Interviewer: The target is YoeB, a putative mRNA interferase from Reichenbachiella: MAILKFSSHAWLDYNHWQKNDLRIKIEIDKLCLSIVETPYEGEGYPQPLAYDLQNIWCRRINMEHRLIYRIHKGWIEILQCRLHY

The starting design is a nanobody: QLQLVESGGGLVQAGGSLRLSCTASGFVLTMGWFRQGPGKEREFVASIFLDGRTTNYADSVKGRFTISRDNAKNTLYLQMNSLKSEDTAVYYCAAANSIRADGRLREEEAEYWGKGTRVTVSS

Folding the sequences together gives this model.
């Protein structure tokens, strides 16, 4: 069972949402649970960020914002959750 | 360095209730409670994810204990009802900046620990 962690940048993004838009924070929480359960499929239209960035994926938070994550062996790193790449 | 400080422990009669609190000095993804009774190994009690809704409970406390968190105050709570003598233990707040798919905080993955608060349930 994989483990999910936030990078320092992702924590800054997350804290921004907790202060400024709880609806986006709630969506990020939901996506994180989906990502840790099924990294390559599930909620938020998971797609590779780019063809040549093989272990970096994104999920859609809304029209404007994306949740970007890197899949490691045995764990998942949330890289950012504000704006898109 | 994240710090966890428990409070609310004490002496209570069987059948009674008690509410534990734990204040964190910062945000963490998962928080939870563990306990260690006299002569026993430390055991999982309950955990809660940052969403305030994804919870896990040990079978021995389901239906009697309720975990909750207030992210605005960085505070974790454990409402303990219908207390039994078996609930006598030192209760430890624990936290991690990680989560697994089932949402449960594992002892080996807990990165931060409080010093504990003692709960004694008398008959």
């Amino acid at each position: 069972m994989a483990i999910l962690k936030f990078s320092s940048h992702a924590w800054l993004d997350y804290n921004h949402w907790q202060k400024n838009d709880l609806r986006i924070k709630i969506e990020i929480d939901k996506l994180c649970l989906s990502i840790v359960e099924t990294p390559y499929e599930g909620e938020g239209y998971p797609q590779p960020l780019a063809y040549d960035l093989q272990n970096i994926w994104c999920r859609r938070i809304n029209m404007e914002h994306r949740l970007i994550y890197r899949i490691h062996k045995g764990w998942i790193e949330i890289l950012q959750c504000r704006l898109h790449y | 360095q994240l710090q966890l400080v428990e409070s609310g422990g004490g002496l209570v009669q069987a059948g009674g209730s008690l509410r534990l609190s734990c204040t964190a000095s910062g945000f963490v993804l998962t928080m939870g409670w563990f306990r260690q009774g006299p002569g026993k190994e430390r055991e999982f009690v309950a955990s809660i994810f940052l969403d305030g809704r994804t919870t896990n409970y040990a079978d021995s406390v389901k239906g009697r204990f309720t975990i909750s968190r207030d992210n605005a105050k960085n505070t974790l709570y454990l409402q303990m009802n219908s207390l039994k003598s078996e609930d006598t233990a030192v209760y430890y707040c624990a936290a991690a900046n990680s989560i697994r798919a089932d949402g449960r905080l594992r002892e080996e993955e807990a990165e931060y620990w409080g010093k504990g608060t003692r709960v004694t349930v008398s008959s």

How does it sit?

Designer: Numbered sequentially along the chain, binder F27, L29, L50 and N97 gather around the target's helical W11. Binder F49 and D51 rest against target L33 and D29, respectively. Binder I99 forms a backbone-to-backbone hydrogen bond with target strand residue L4, while its neighbours S98 and R100 lie against target I3. All structures and binding effects here are predictions, not measurements.

Interviewer: Each round changes the working design, meaning the best binder so far. What's the likely effect of R100→V?

Designer: Likely a large loss in binding. The arginine lies against target I3 and hydrogen-bonds to the backbone of M1. Valine's short side chain cannot donate that bond, which may matter, but the variant has no reliable pose to inspect.

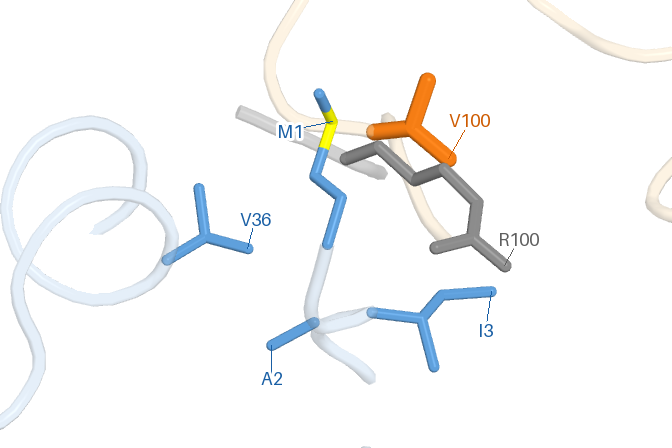
R100→V laid onto the earlier pose, with the old side chain gray, the new one orange and target M1, A2, I3 and V36 blue. These views use one predicted model apiece and draw its polar contacts as dashes; a bond that most other predictions lack is treated as absent in the text.

Interviewer: Does N97→Q with R100→M weaken binding?

Designer: Yes, sharply, in the prediction, and the binder's placement becomes uncertain. Glutamine lengthens a side chain that touches target W11, while methionine keeps much of arginine's reach without its charge or hydrogen-bond donors. Either swap could be responsible.

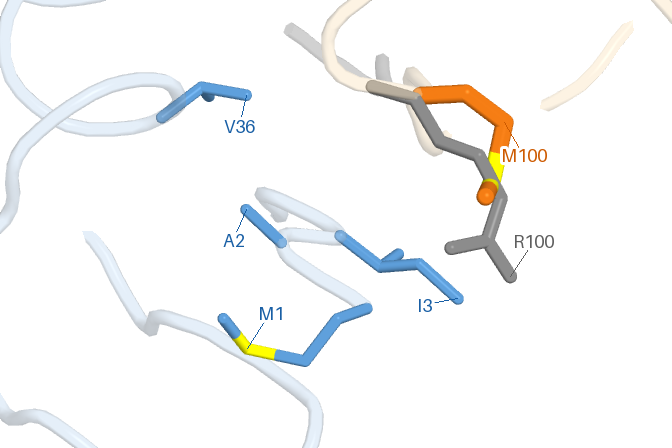
R100→M beside target M1, A2, I3 and V36.

Interviewer: D102→E would impair recognition of the target. True?

Designer: True, predicted recognition is badly impaired, with no dependable pose. The aspartate has no steady target contact, and glutamate adds just one carbon while keeping the charge. The contacts don't explain this loss.

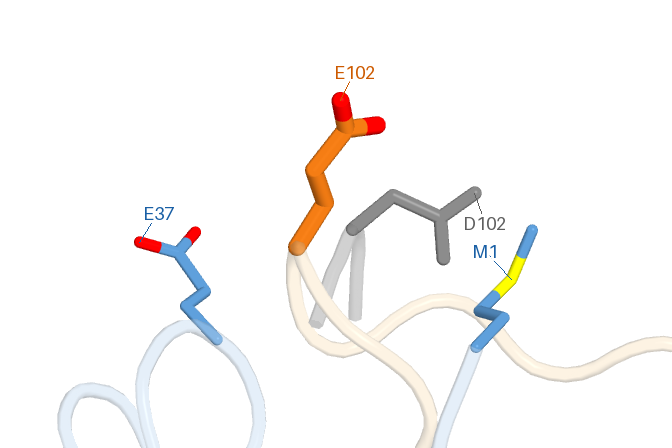
D102→E with target M1 and E37.

Interviewer: Is binding preserved in the F49→Y variant?

Designer: Yes, predicted binding is essentially preserved. Phenylalanine rests on target L33, whereas tyrosine uses its added hydroxyl to hydrogen-bond to the backbone of target D29. The trade appears about even, so the working design keeps F49.

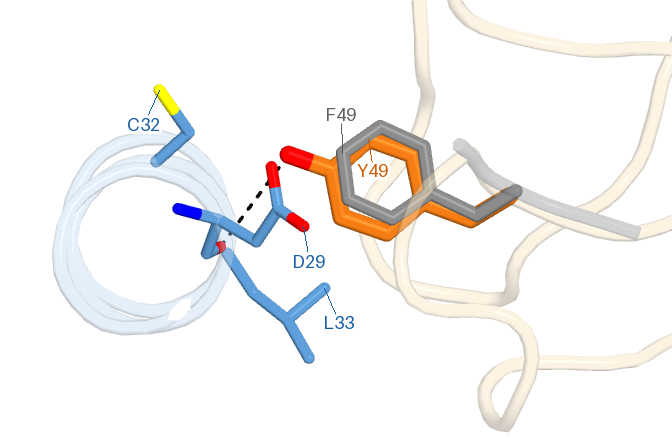
F49→Y beside target D29, C32 and L33.

Interviewer: Does I99→L improve complementarity at the interface?

Designer: Yes, modelled binding improves. The backbone bond to target L4 survives, while packing shifts from L4 to V36 on the target helix. Leucine branches farther from the backbone than isoleucine, which may suit this hydrophobic patch. Although binder A101 loses its contact with target E37, L99 enters the working design.

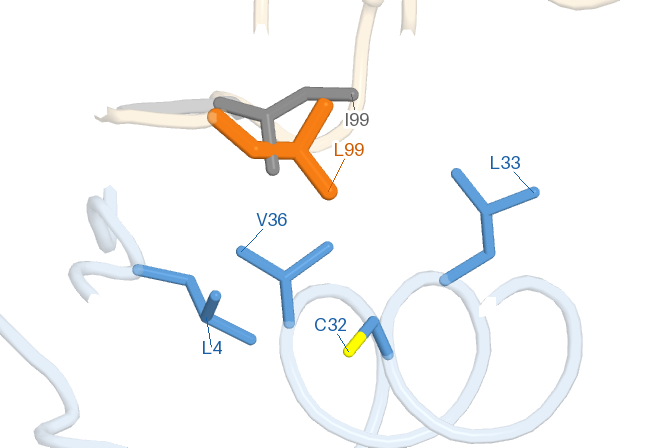
I99→L among target L4, C32, L33 and V36.

Interviewer: What's the likely effect of T54→V?

Designer: Likely a loss in binding, so T54 stays. Both residues touch target L33, so replacing a hydroxyl with a methyl finds no new partner. Elsewhere, contact with target Y14 passes from binder L50 to L29, and binder D51 goes from packing against target D29 to a close approach of their negative charges. That repulsion may contribute.

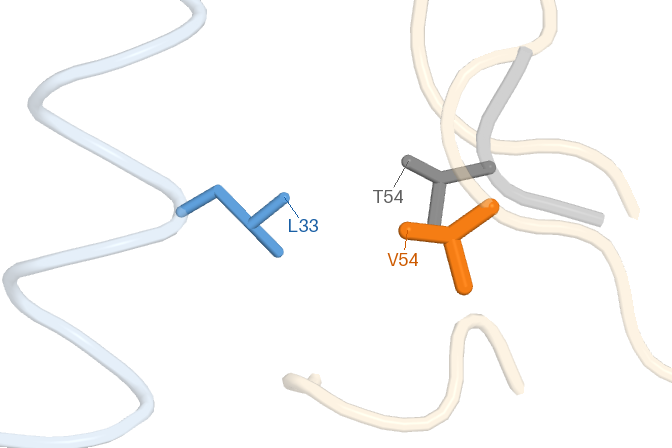
T54→V beside target L33.

Interviewer: Does E109→D weaken binding?

Designer: No, it's predicted to strengthen it, and D109 is carried forward. Both acids only graze target I3, but binder F49 gains contact with target D29, and binder L99 with target C32. The shorter side chain may act indirectly, letting the binder settle against that helix.

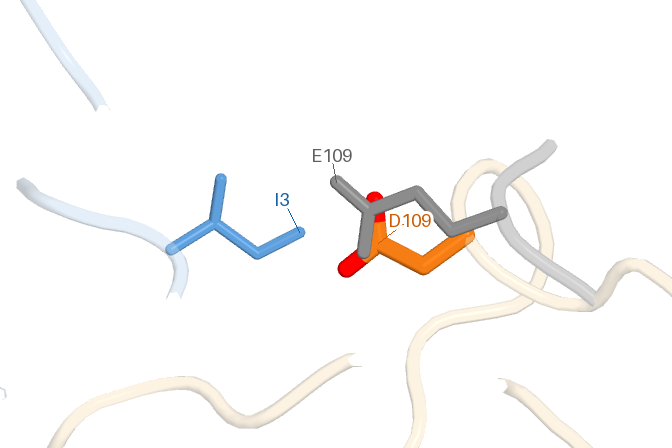
E109→D near target I3.

Interviewer: Suppose I say D109→I would impair recognition. Is that true?

Designer: True, the computed loss is large, and no convincing pose emerges. The aspartate's glancing contact with target I3 hardly accounts for that. Perhaps the loop needs a polar or acidic residue here to hold its shape, a role hydrophobic isoleucine couldn't fill.

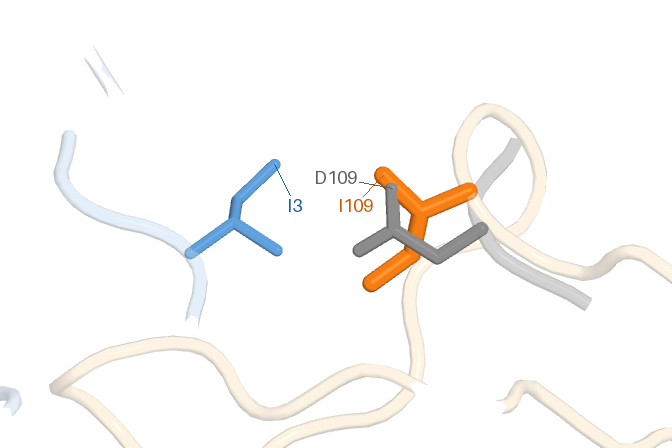
D109→I near target I3.

Interviewer: Is binding preserved with L99→I and A101→R together?

Designer: No, it's expected to fall steeply, and the pose is unresolved. In the working design, L99 nestles among target L4, C32, L33 and V36, while A101 touches target V36 and E37. Arginine might seem a partner for that glutamate, but may be too large for alanine's place. Isoleucine has already fared worse than leucine at 99, so arginine can't be assigned all the blame.

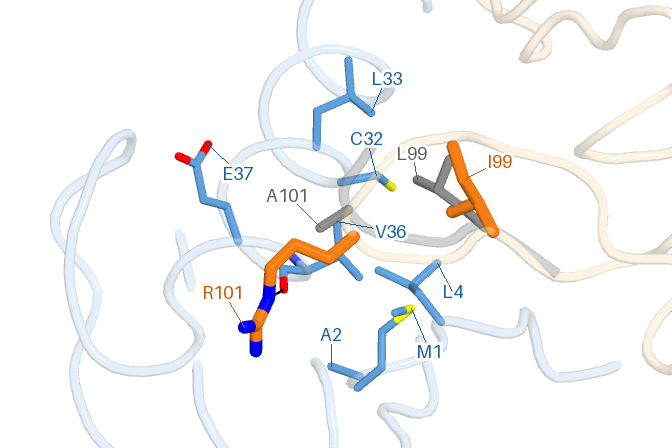
L99→I and A101→R with target M1, A2, L4, C32, L33, V36 and E37.

Interviewer: Does L99→Y with R100→S improve the fit?

Designer: No, predicted binding is far worse, and the binder sits differently. Position 99 gives up its hydrophobic patch and its backbone bond to target L4, touching and bonding to target A2 instead. Serine loses arginine's contact with target I3 and finds no steady replacement. Tyrosine may be too bulky, though the two effects can't be separated.

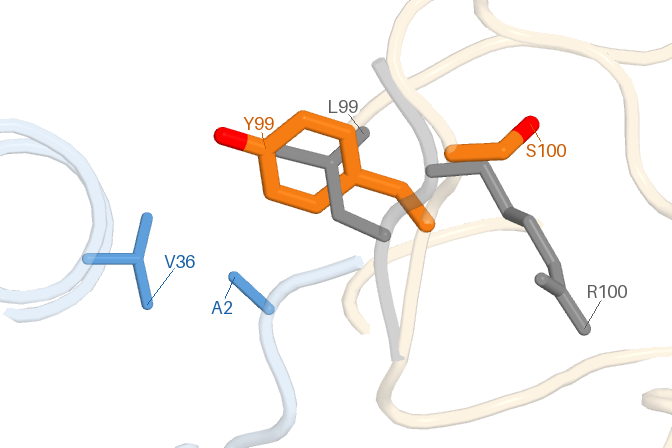
L99→Y and R100→S with target A2 and V36, the old binder laid onto the new pose.

Interviewer: What should we expect from D51→K plus A101→F?

Designer: A large predicted loss, with no trustworthy pose. Binder D51 lies against target D29, so lysine looks attractive on charge alone. But phenylalanine puts a large ring where alanine fits against target V36 and E37. Crowding there is plausible, and lysine's own effect remains unknown.

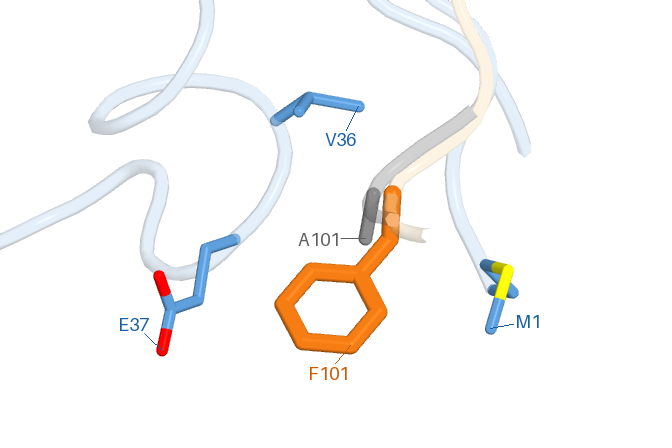
A101→F beside target M1, V36 and E37.

Interviewer: Does L99→F weaken binding?

Designer: Yes, in the model it does. Phenylalanine keeps the backbone bond to target L4 and still touches L33 and V36, but loses leucine's packing against L4 and C32. Binder F49 also leaves target D29. New contacts from binder T54 to target L33 and binder D102 to target M1 apparently don't compensate. The flat ring seems a poorer match, so leucine stays.

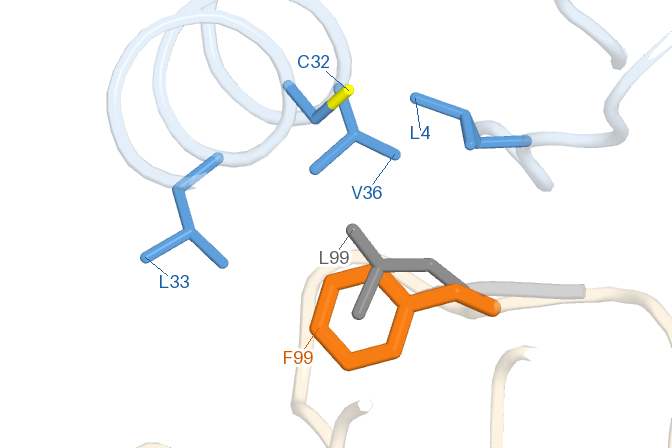
L99→F among target L4, C32, L33 and V36.

Interviewer: R106→P would impair recognition. True or false?

Designer: True, and severely, according to the prediction. Arginine only brushes target M1, and proline makes no steady contact. Binder T54 gains target L33, while binder L99 loses target C32. Proline restricts the backbone and removes its amide hydrogen, so it may distort the loop that carries L99.

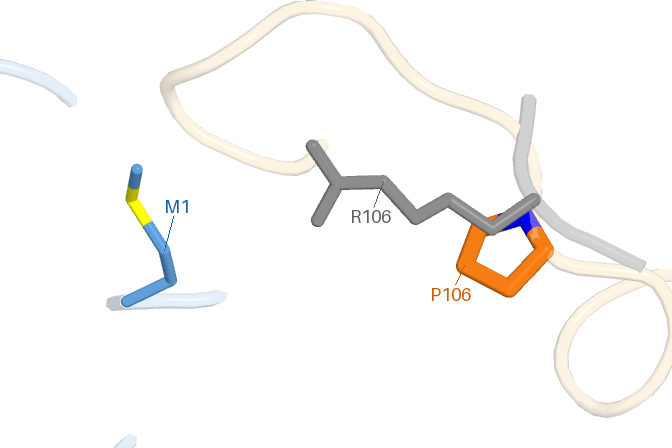
R106→P near target M1.

Interviewer: Is binding preserved with L50→S and N97→D?

Designer: Preserved and improved, the prediction says, and both swaps join the working design. Leucine at 50 lies against target W11 and Y14. Serine trades that packing for hydrogen bonds to target Y14 and K25, keeping the existing backbone bond to K25. A small hydroxyl plausibly suits the polar tips of tyrosine and lysine.

At 97, asparagine's packing on target W11 gives way to faint contacts with L4, K5 and W11. Binder F27 and L29 both gain target Y14, although F27 loses target N15. The serine's bonds are an appealing explanation, but the credit belongs to the pair.

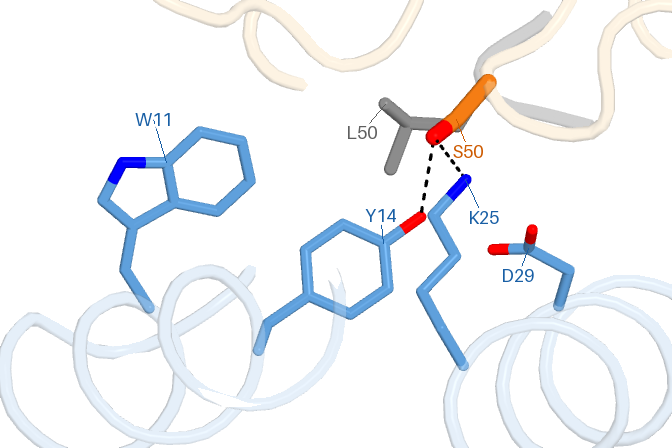
L50→S among target W11, Y14, K25 and D29.

Interviewer: Does F49→R improve complementarity?

Designer: No, computed binding worsens greatly, and the binder can't be placed reliably. The ring lies across target D29 and L33. Arginine could in principle pair with the aspartate, but since tyrosine is tolerated here, this surface seems to favor an aromatic face over a flexible, charged chain.

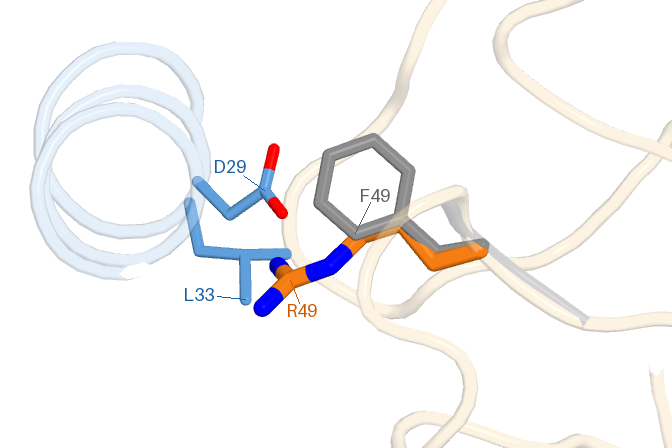
F49→R laid onto the earlier pose, with target D29 and L33.

Interviewer: What's the likely effect of D51→E with S98→R?

Designer: A large loss in predicted binding, so neither is kept. The longer acid at 51 loses its contact with target D29. Arginine at 98 touches target I3 and K5 as serine does, and binder D97 gains packing on target W11. The lost contact could matter, as could a positive charge beside target K5, but neither swap is isolated.

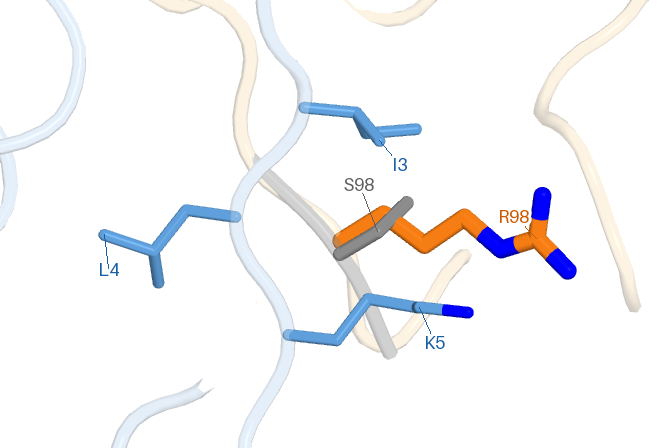
S98→R beside target I3, L4 and K5.

Interviewer: Which design comes out best overall?

Designer: The one carrying I99→L, E109→D, L50→S and N97→D. Its predicted binding is far better than the starting design's, and its interface is modelled with confidence.

Its sequence is: QLQLVESGGGLVQAGGSLRLSCTASGFVLTMGWFRQGPGKEREFVASIFSDGRTTNYADSVKGRFTISRDNAKNTLYLQMNSLKSEDTAVYYCAAADSLRADGRLREEDAEYWGKGTRVTVSS

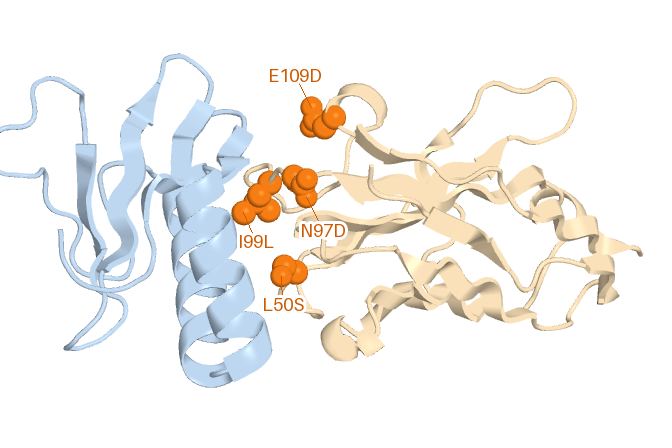
The whole final complex, with the target pale blue, the binder pale orange and side chains that differ from the start as orange spheres.

Interviewer: So what does this target want from a binder?

Designer: The predictions favor leucine at 99, with its backbone bonded to target L4 and its side chain against target C32, L33 and V36. Around it, the best design keeps small S98 on target I3 and K5, long R100 on I3, and small A101 against V36 and E37.

Hydrophobic binder F27 and L29 cover target W11 and Y14, while an aromatic ring at 49 and aspartate at 51 meet the helix bearing target D29. Serine at 50, hydrogen-bonded to target Y14 and K25, is favored together with aspartate at 97.

The predictions argue against isoleucine or rings at 99, arginine at 49, and valine at 54 or 100. Bulk at 101 is suspect, though seen only in paired swaps. Positions that scarcely reach the target matter too: aspartate is favored at 102 and 109, even over glutamate, and proline is best avoided at 106.